Q: The target is a nucleotidyl transferase AbiEii/AbiGii toxin family protein from Xanthomonadaceae, with this sequence: MFSRPHHQRIETLLQGLDASFLADCGCYFAGGTAIALQLGEFRRSDDIDFVCASVEGYRRLREAVFAKGFEALAKRALPLLRPIRADQYGVRCVLGDAQAPVKFEIVREARIALTPGKERIGGVLLLSREDLFAEKLLANTDRGLDRSTLHRDLIDLLVMQMHWGPIPDAAWRKAREAYGESVDKALGQVSELLRQPARLRECLEAMDCDAGTRAALEAQLLGSH

The starting binder is this nanobody: QWQLVESGGGLVQAGGSLRLSCTASGFIFLFSNRGWYRQTAGNEREWVAAIASNGVTEYADSVKGRFTISRDNAKNTVYLQMNSLKPEDTAVYYCAAMTGTDLGEASIYTYWGQGTPVTVSS

This is the structural model for those sequences.
Amino acid sequence: MFSRPHHQRIETLLQGLDASFLADCGCYFAGGTAIALQLGEFRRSDDIDFVCASVEGYRRLREAVFAKGFEALAKRALPLLRPIRADQYGVRCVLGDAQAPVKFEIVREARIALTPGKERIGGVLLLSREDLFAEKLLANTDRGLDRSTLHRDLIDLLVMQMHWGPIPDAAWRKAREAYGESVDKALGQVSELLRQPARLRECLEAMDCDAGTRAALEAQLLGSH
Amino acid sequence: QWQLVESGGGLVQAGGSLRLSCTASGFIFLFSNRGWYRQTAGNEREWVAAIASNGVTEYADSVKGRFTISRDNAKNTVYLQMNSLKPEDTAVYYCAAMTGTDLGEASIYTYWGQGTPVTVSS
């Protein structure tokens, strides 16, 4: 049971999805919300993100969305604020209500091979831990220096390490096969931005990070004193 | 640009102690495993000790109980405390930062320092 009201709303939305259909298409729950919900809700996360591992599965997903709209993905009616749209790269809409909108996205992942995890949230199958790490390495490389991200991909990687251990060798390999040494470079560059105390505080406050996790991140980035 | 800089080497008598330091600059190694290797003339580098990004340590059998590796992530620094030194510990000591490999293994993603010589006299 999740404690944050927005995370409870996300779980309710996930429960309304057609988990069997999504899994058959190779679509797994991923991204910051999948991470935050597994790691004690250490921060607020607002969106539902899936990754699609299968070319054939993504094609099947697009066809279903074309024929039935969002109903193709749902086992019951869900509040839909913006209609679903699909293109060659992803499927996107907005769920929920105007006071608590939830961006929903399924992205075709073509850069790396993905595997499902064994666990579920709200009935939907999670991406494997290994591939959650790999995806965050890629995301930090793509956008980690962009201030508007609050550098959350790097922050998530640090918190994942605290709970699950070091980034797995396979995740490093997958990310480096896609982006080479840029992976390592981006980790360093974004880490240096977050060693500025005012910047780190601003980012952690904006993402509503819990006190225990804030203290641990400050110790790692800034030192105990 | 990144680099690793070792310090703390020198000449010491058998039974003595030294503390080696290795500081990284240019980027953060919060996600890397860190290690110490040593090399004598004409031989391959030999793994000595390693510490994972989460603090788990491993040691070569030849140094267990005598050497202690530790890390200070905020300072990008790893330490090797060497006690009860023996003449066979004489070598050039290299620190390493490594990712995407098992603890104590080197790869193409290993970054090396320049080395600090340690001489243990009898």

A: All structures and binding effects here are computed, and confirming them would take experiments.

Q: Numbering sequentially along each chain, the first variant has arginine in place of both Asp102 and Gly104 in the binder's CDR3. What happens?

A: Asp102 sits near the target's Asp169, another negative charge, while Gly104 has no lasting contact. The pair is predicted to be beneficial and becomes the baseline. Arg102 only grazes Asp169, and Arg104 finds no steady partner. Relief of charge repulsion is a plausible reason, though neither substitution is tested alone.

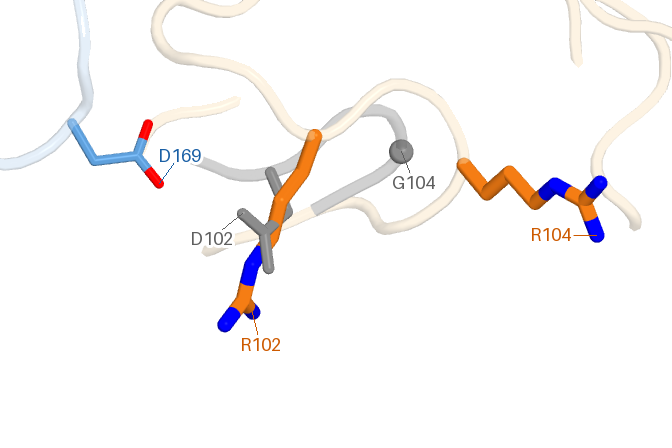
Arginine in place of Asp102 and Gly104, with target Asp169; old side chains are gray, new ones orange and target residues blue. Only one of the repeated predictions is pictured each time, with dashes for its possible hydrogen bonds; the description keeps to bonds found in a majority of the models.

Q: What about serine in place of Ile28, in CDR1?

A: Ile28 rests against the target's Asp184 and Leu187. The result is a large predicted loss. Ser28 keeps Leu187 and hydrogen-bonds to target Ser191, but leaves Asp184, which the binder's Trp2 now touches. Binder Asn76 also loses its hydrogen bond to target Arg195. A small polar group seems a poor replacement for hydrophobic bulk here.

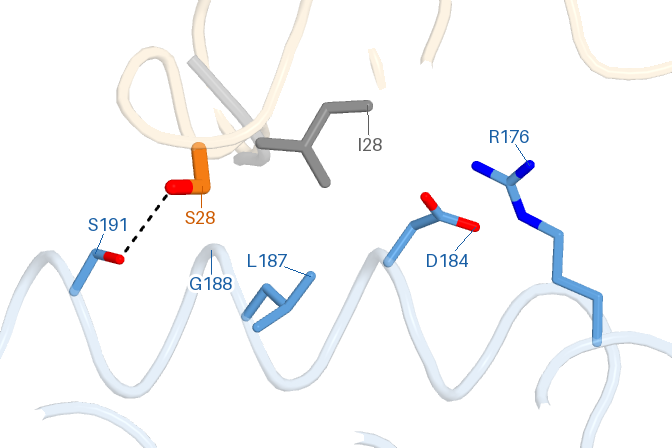
Serine in place of Ile28, with target Arg176, Asp184, Leu187, Gly188 and Ser191.

Q: And glutamate in place of Phe27 in CDR1, with histidine in place of Ser53 in CDR2?

A: Phe27 lies against target Asp184 and Lys185 and shares a backbone hydrogen bond with Gly188; Ser53 hydrogen-bonds to target Gln161. This variant is predicted to be strongly deleterious, and no reliable binding arrangement emerges. Glutamate might repel Asp184, or histidine might crowd Gln161, but their effects cannot be separated.

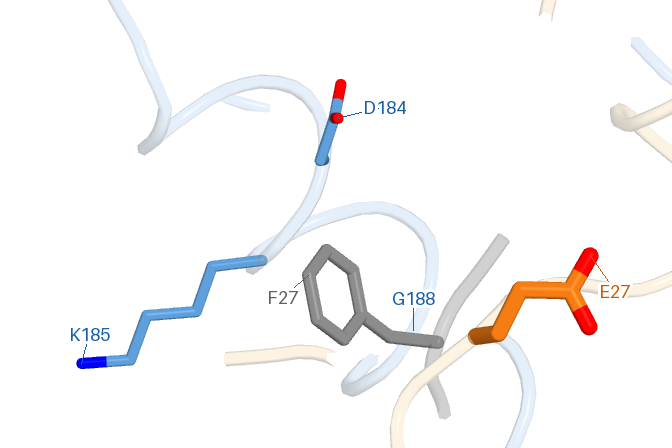
Glutamate in place of Phe27, with target Asp184, Lys185 and Gly188.

Q: How does tyrosine in place of Phe27 fare?

A: The same contacts with target Asp184, Lys185 and Gly188 are at stake. The substitution is predicted to be neutral, so the baseline keeps phenylalanine. Tyr27 has no persistent contact with the target, which suggests that those interactions contribute little.

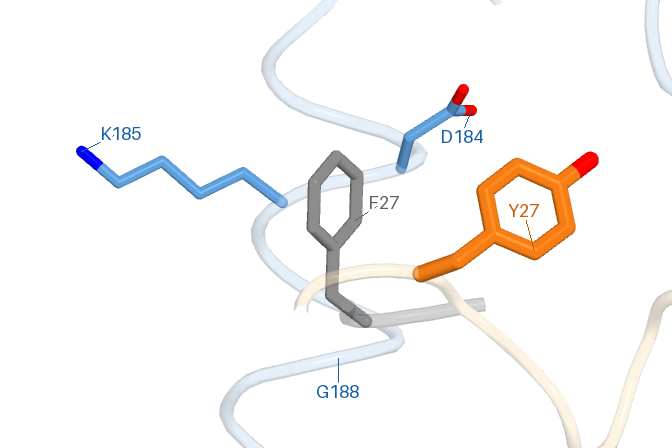
Tyrosine in place of Phe27, with target Asp184, Lys185 and Gly188.

Q: What does arginine in place of Leu30 do in CDR1?

A: Leu30 touches target Leu158, and its backbone hydrogen-bonds to Gln161. There is a large predicted loss, and the binder can no longer be placed with confidence. A charged group is probably hard to accommodate beside that hydrophobic part of the target.

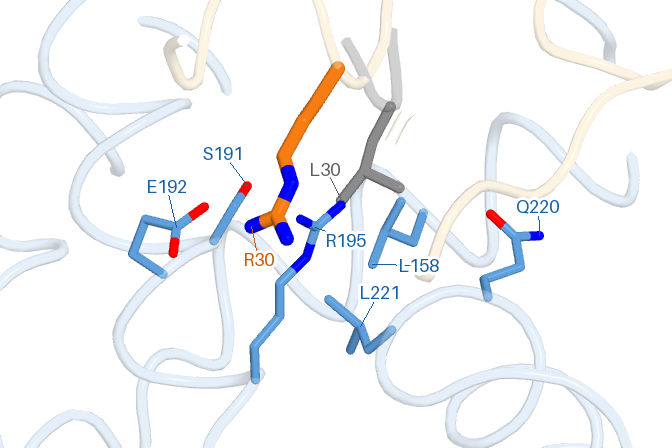
Arginine in place of Leu30, overlaid on the baseline's pose, with target Leu158, Ser191, Glu192, Arg195, Gln220 and Leu221.

Q: And serine in place of Asn33, in the same loop?

A: Asn33 just brushes Pro166, in a target loop. Serine is predicted to be neutral and is not carried forward. It makes no steady contact, while binder Thr101 gains a hydrogen bond to target Asp169. The light touch on Pro166 appears dispensable in this baseline.

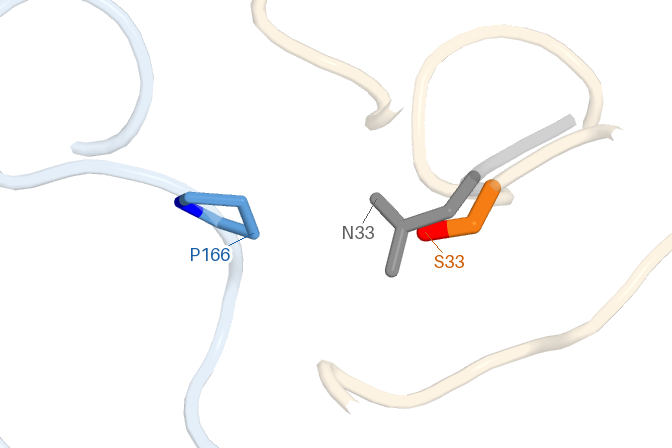
Serine in place of Asn33, with target Pro166.

Q: Suppose threonine goes in place of Asn33, and glycine in place of Asn54 in CDR2?

A: Both asparagines meet target Pro166, Asn54 more firmly. Together the substitutions are predicted to be strongly deleterious, leaving the bound position uncertain. Since position 33 tolerates serine, suspicion falls on glycine, which removes a side chain and may loosen CDR2. Branched threonine could also be responsible, however.

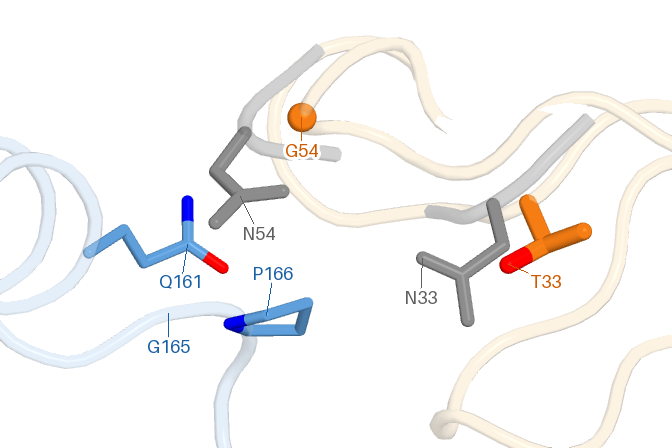
Glycine in place of Asn54 and threonine in place of Asn33, with target Gln161, Gly165 and Pro166.

Q: What comes of proline in place of Ile28?

A: Isoleucine's partners are target Asp184 and Leu187. Proline brings a predicted loss, although it touches the same residues. Binder Trp2 gains contact with Asp184 and Thr101 a hydrogen bond to target Asp169, while framework Asn73 loses its bond to target Gln220. Proline's constrained backbone may shift how the binder sits.

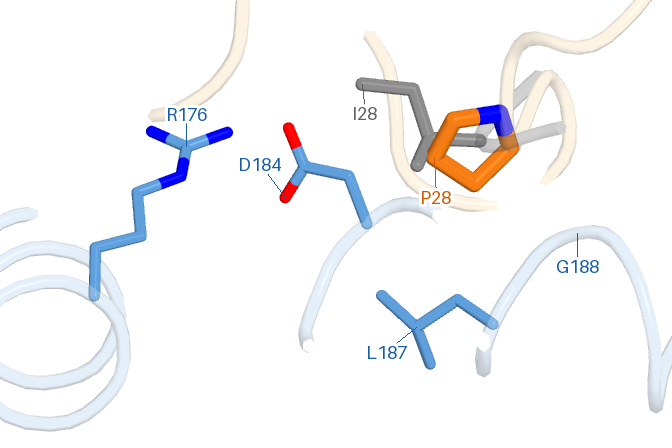
Proline in place of Ile28, with target Arg176, Asp184, Leu187 and Gly188.

Q: How about serine in place of Ile28 together with glutamate in place of Ala106, in CDR3?

A: Ile28 leans on target Asp184 and Leu187, whereas Ala106 has no regular partner. The predicted loss is large. Ser28 again touches Leu187 and bonds to target Ser191, Glu106 makes no lasting contact, and binder Asn73 loses its bond to target Gln220. Serine alone gives a large loss too, so it is probably explanation enough.

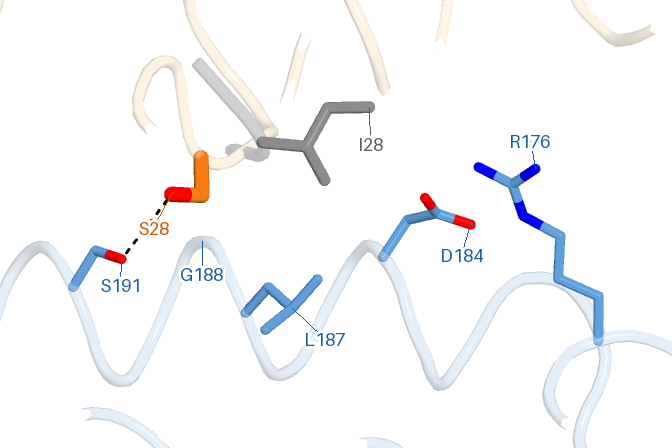
Serine in place of Ile28, with target Arg176, Asp184, Leu187, Gly188 and Ser191.

Q: What happens with glutamine in place of Phe31, in CDR1?

A: Phe31 nestles among the target's Leu154, Leu157, Leu158, Ile167, Trp172 and Leu187. Glutamine is predicted to be strongly deleterious, with no dependable model of the complex. The ring likely anchors the binder in this hydrophobic pocket, where a polar amide would fill less space and find few hydrogen-bond partners.

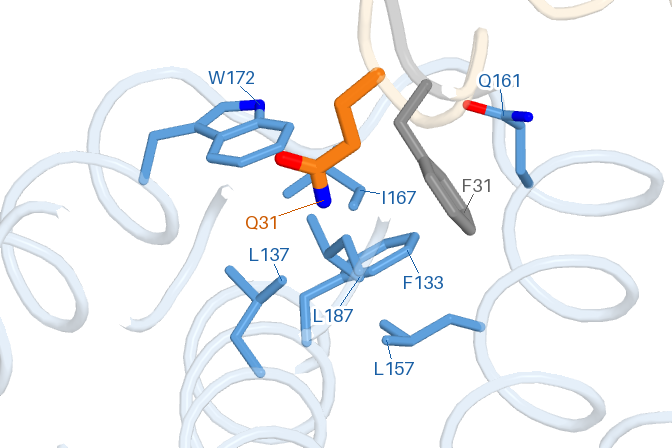
Glutamine in place of Phe31, overlaid on the baseline's pose, with target Phe133, Leu137, Leu157, Gln161, Ile167, Trp172 and Leu187.

Q: And phenylalanine in place of Thr101, in CDR3?

A: Thr101 hydrogen-bonds through its backbone to target Asp169. This substitution is predicted to be deleterious. Phe101 preserves that bond, so the contacts do not explain the loss. Perhaps a large nonpolar ring suits the acidic neighbor less well than a small hydroxyl-bearing side chain.

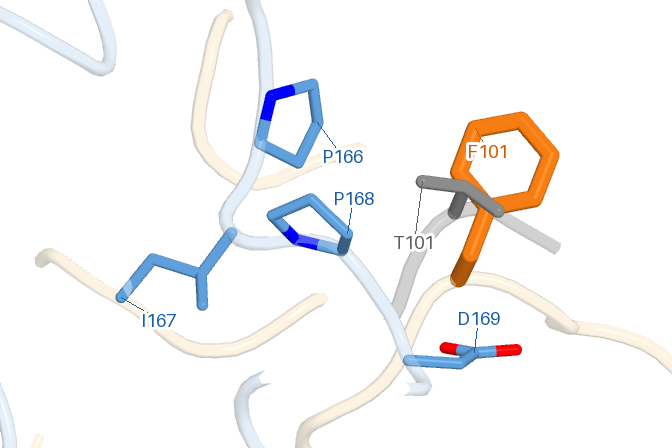
Phenylalanine in place of Thr101, with target Pro166, Ile167, Pro168 and Asp169.

Q: What about methionine in place of Arg34, in CDR1?

A: Arg34 has no stable contact with the target. Methionine gives a predicted gain and joins the baseline. It has no such contact either, so the interface offers no direct explanation. This position often points into a nanobody's core, where a hydrophobic side chain could support CDR1 better than a charged one.

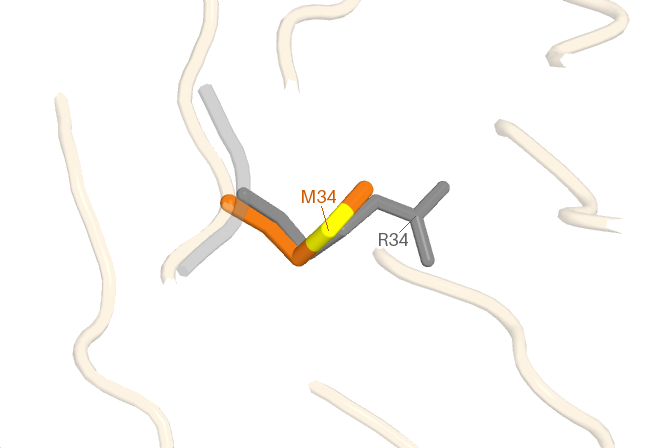
Methionine in place of Arg34, with no target residue close enough to draw.

Q: How does a variant fare with proline in place of Thr57 in CDR2 and serine in place of Ile108 in CDR3?

A: Neither original residue steadily touches the target. The pair is predicted to be strongly beneficial, and both enter the baseline. The new residues also lack lasting contacts, but binder Asn33 now settles against target Pro166, and Thr101 adds packing and a hydrogen bond with target Asp169. An indirect effect on loop shape seems likely, from either substitution or both.

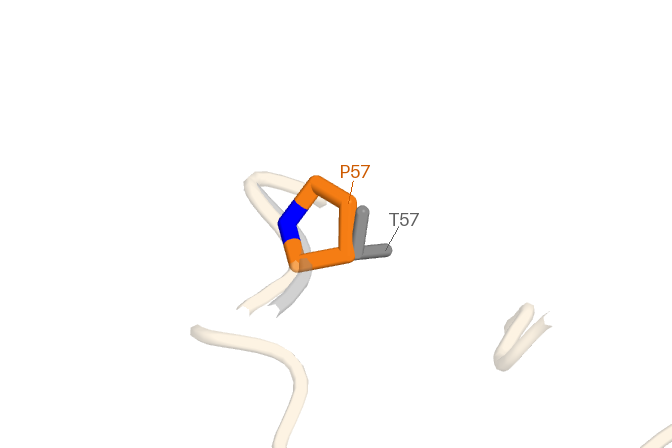
Proline in place of Thr57, with no target residue close enough to draw.

Q: What of isoleucine in place of Ser53, with phenylalanine in place of Asn54?

A: In this baseline, Ser53 hydrogen-bonds to target Gln161, and Asn54 skims Gln161, Gly165 and Pro166. The outcome is a large predicted loss. Ile53 hardly reaches Gln161, while Phe54 presses against target Gln161, Met162 and Gln220, and binder Leu30 picks up target Leu221. The added packing may not repay the lost hydrogen bond, though neither substitution is isolated.

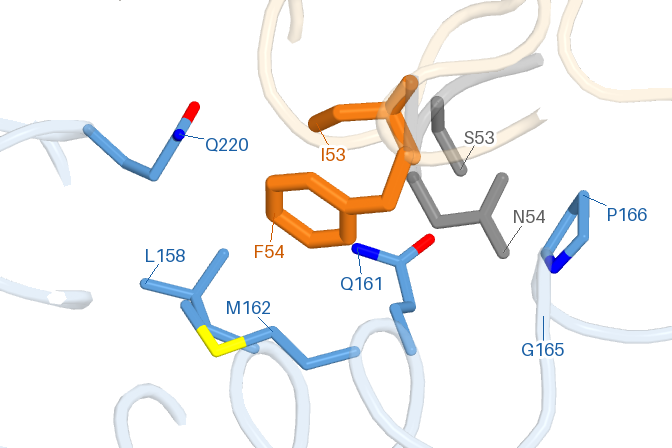
Phenylalanine in place of Asn54 and isoleucine in place of Ser53, with target Leu158, Gln161, Met162, Gly165, Pro166 and Gln220.

Q: And proline in place of Ile28, combined with isoleucine in place of Ala106?

A: Ile28 still lies on target Asp184 and Leu187, and Ala106 has no steady partner. The combination is predicted to be deleterious. Pro28 retains that packing and Ile106 adds none, but binder Asn33 slips off target Pro166, and framework Ala74 loses its backbone hydrogen bond to target Arg195. Proline's earlier result makes it the likelier cause.

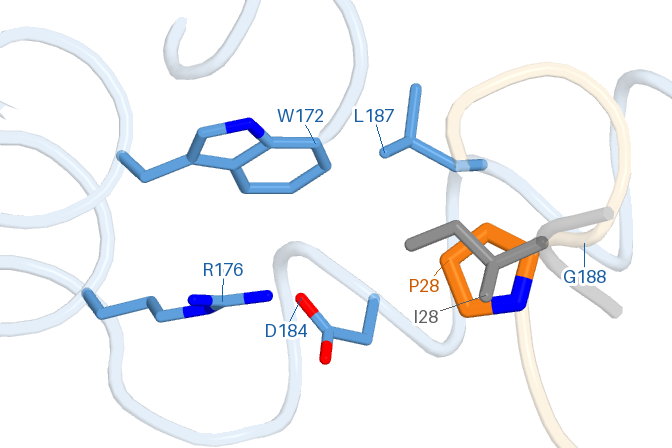
Proline in place of Ile28, with target Trp172, Arg176, Asp184, Leu187 and Gly188.

Q: What does proline in place of Ile28 do alone in this baseline?

A: Starting from the same packing on target Asp184 and Leu187, it again gives a predicted loss. That packing survives, and the same Asn33 and Ala74 contacts disappear, so those changes do not require Ile106. Proline seems to fit locally while disturbing the binder's fit elsewhere.

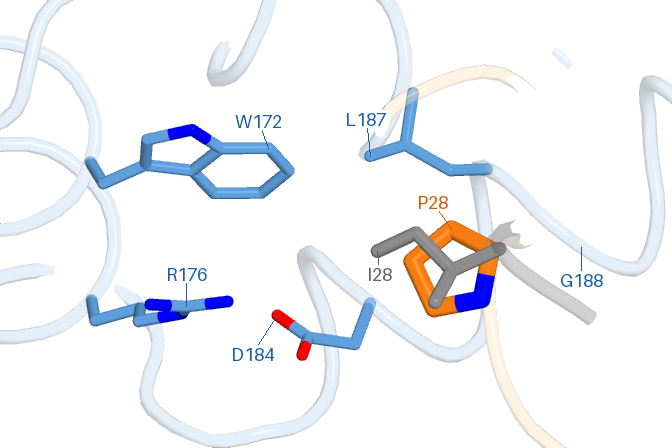
Proline in place of Ile28, with target Trp172, Arg176, Asp184, Leu187 and Gly188.

Q: What happens with tryptophan in place of Leu30 and, in CDR3, glutamate in place of Thr99?

A: Leu30's backbone bonds to target Gln161. Thr99 rests on target Trp172, makes a backbone hydrogen bond to it, and also bonds to Arg176. The variant is predicted to be strongly deleterious. Trp30 keeps the Gln161 bond and spreads over target Leu154, Leu158, Ser191, Leu194, Arg195 and Leu221. Glu99 still touches Trp172 and forms a salt bridge with Arg176, but loses the backbone bond and lies near the target's negative Asp184. Binder Thr101 also stops packing against target Asp169. Charge repulsion, crowding by tryptophan, or both may outweigh the new contacts.

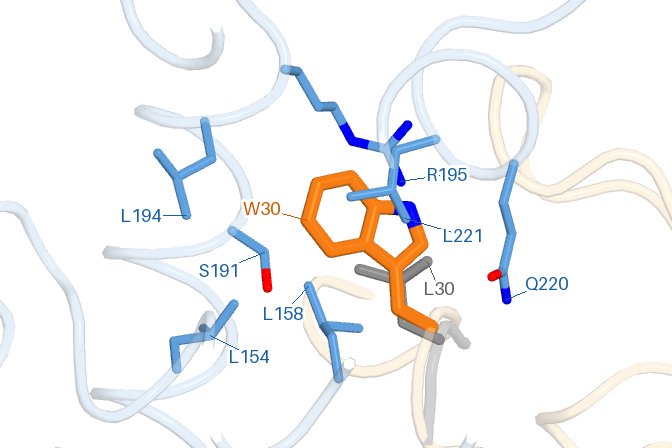
Tryptophan in place of Leu30, with target Leu154, Leu158, Ser191, Leu194, Arg195, Gln220 and Leu221.

Q: Which design ranks highest overall?

A: The one carrying Met34, Pro57, Arg102, Arg104 and Ser108. It shows a large predicted gain over the start and has a confidently modelled interface. Its sequence is: QWQLVESGGGLVQAGGSLRLSCTASGFIFLFSNMGWYRQTAGNEREWVAAIASNGVPEYADSVKGRFTISRDNAKNTVYLQMNSLKPEDTAVYYCAAMTGTRLREASSYTYWGQGTPVTVSS

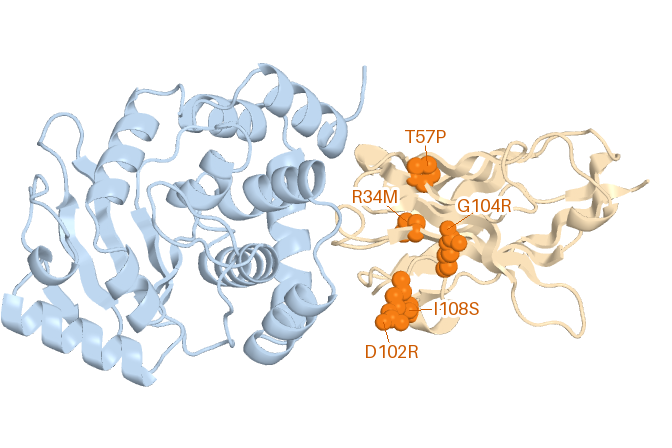
The whole final complex, with the target pale blue, the binder pale orange and side chains that differ from the start as orange spheres.

Q: What does this target want from a binder?

A: The predictions favor hydrophobic side chains in CDR1: Phe31 in the target's leucine-rich pocket beside Trp172, Ile28 against Asp184 and Leu187, and leucine at position 30, whose backbone bonds to Gln161. Around them they favor retaining small polar residues, with Ser53 facing target Gln161, Thr99 facing Trp172 and Arg176, and Thr101 facing Asp169. Binder Asn33 and Ala52 cover target Pro166, while framework Asn73, Ala74 and Asn76 hold the target around Arg195 and Gln220.

They disfavor serine or proline at binder position 28, arginine at 30, glutamine at 31, phenylalanine at 101 and a bulky hydrophobic pair at 53 and 54. Acidic side chains near the target's Asp169 or Asp184 also look unfavorable, though that evidence comes from paired substitutions. Overall, the predictions favor keeping the central contacts, easing nearby charge repulsion and adjusting residues that may shape the loops from outside the interface.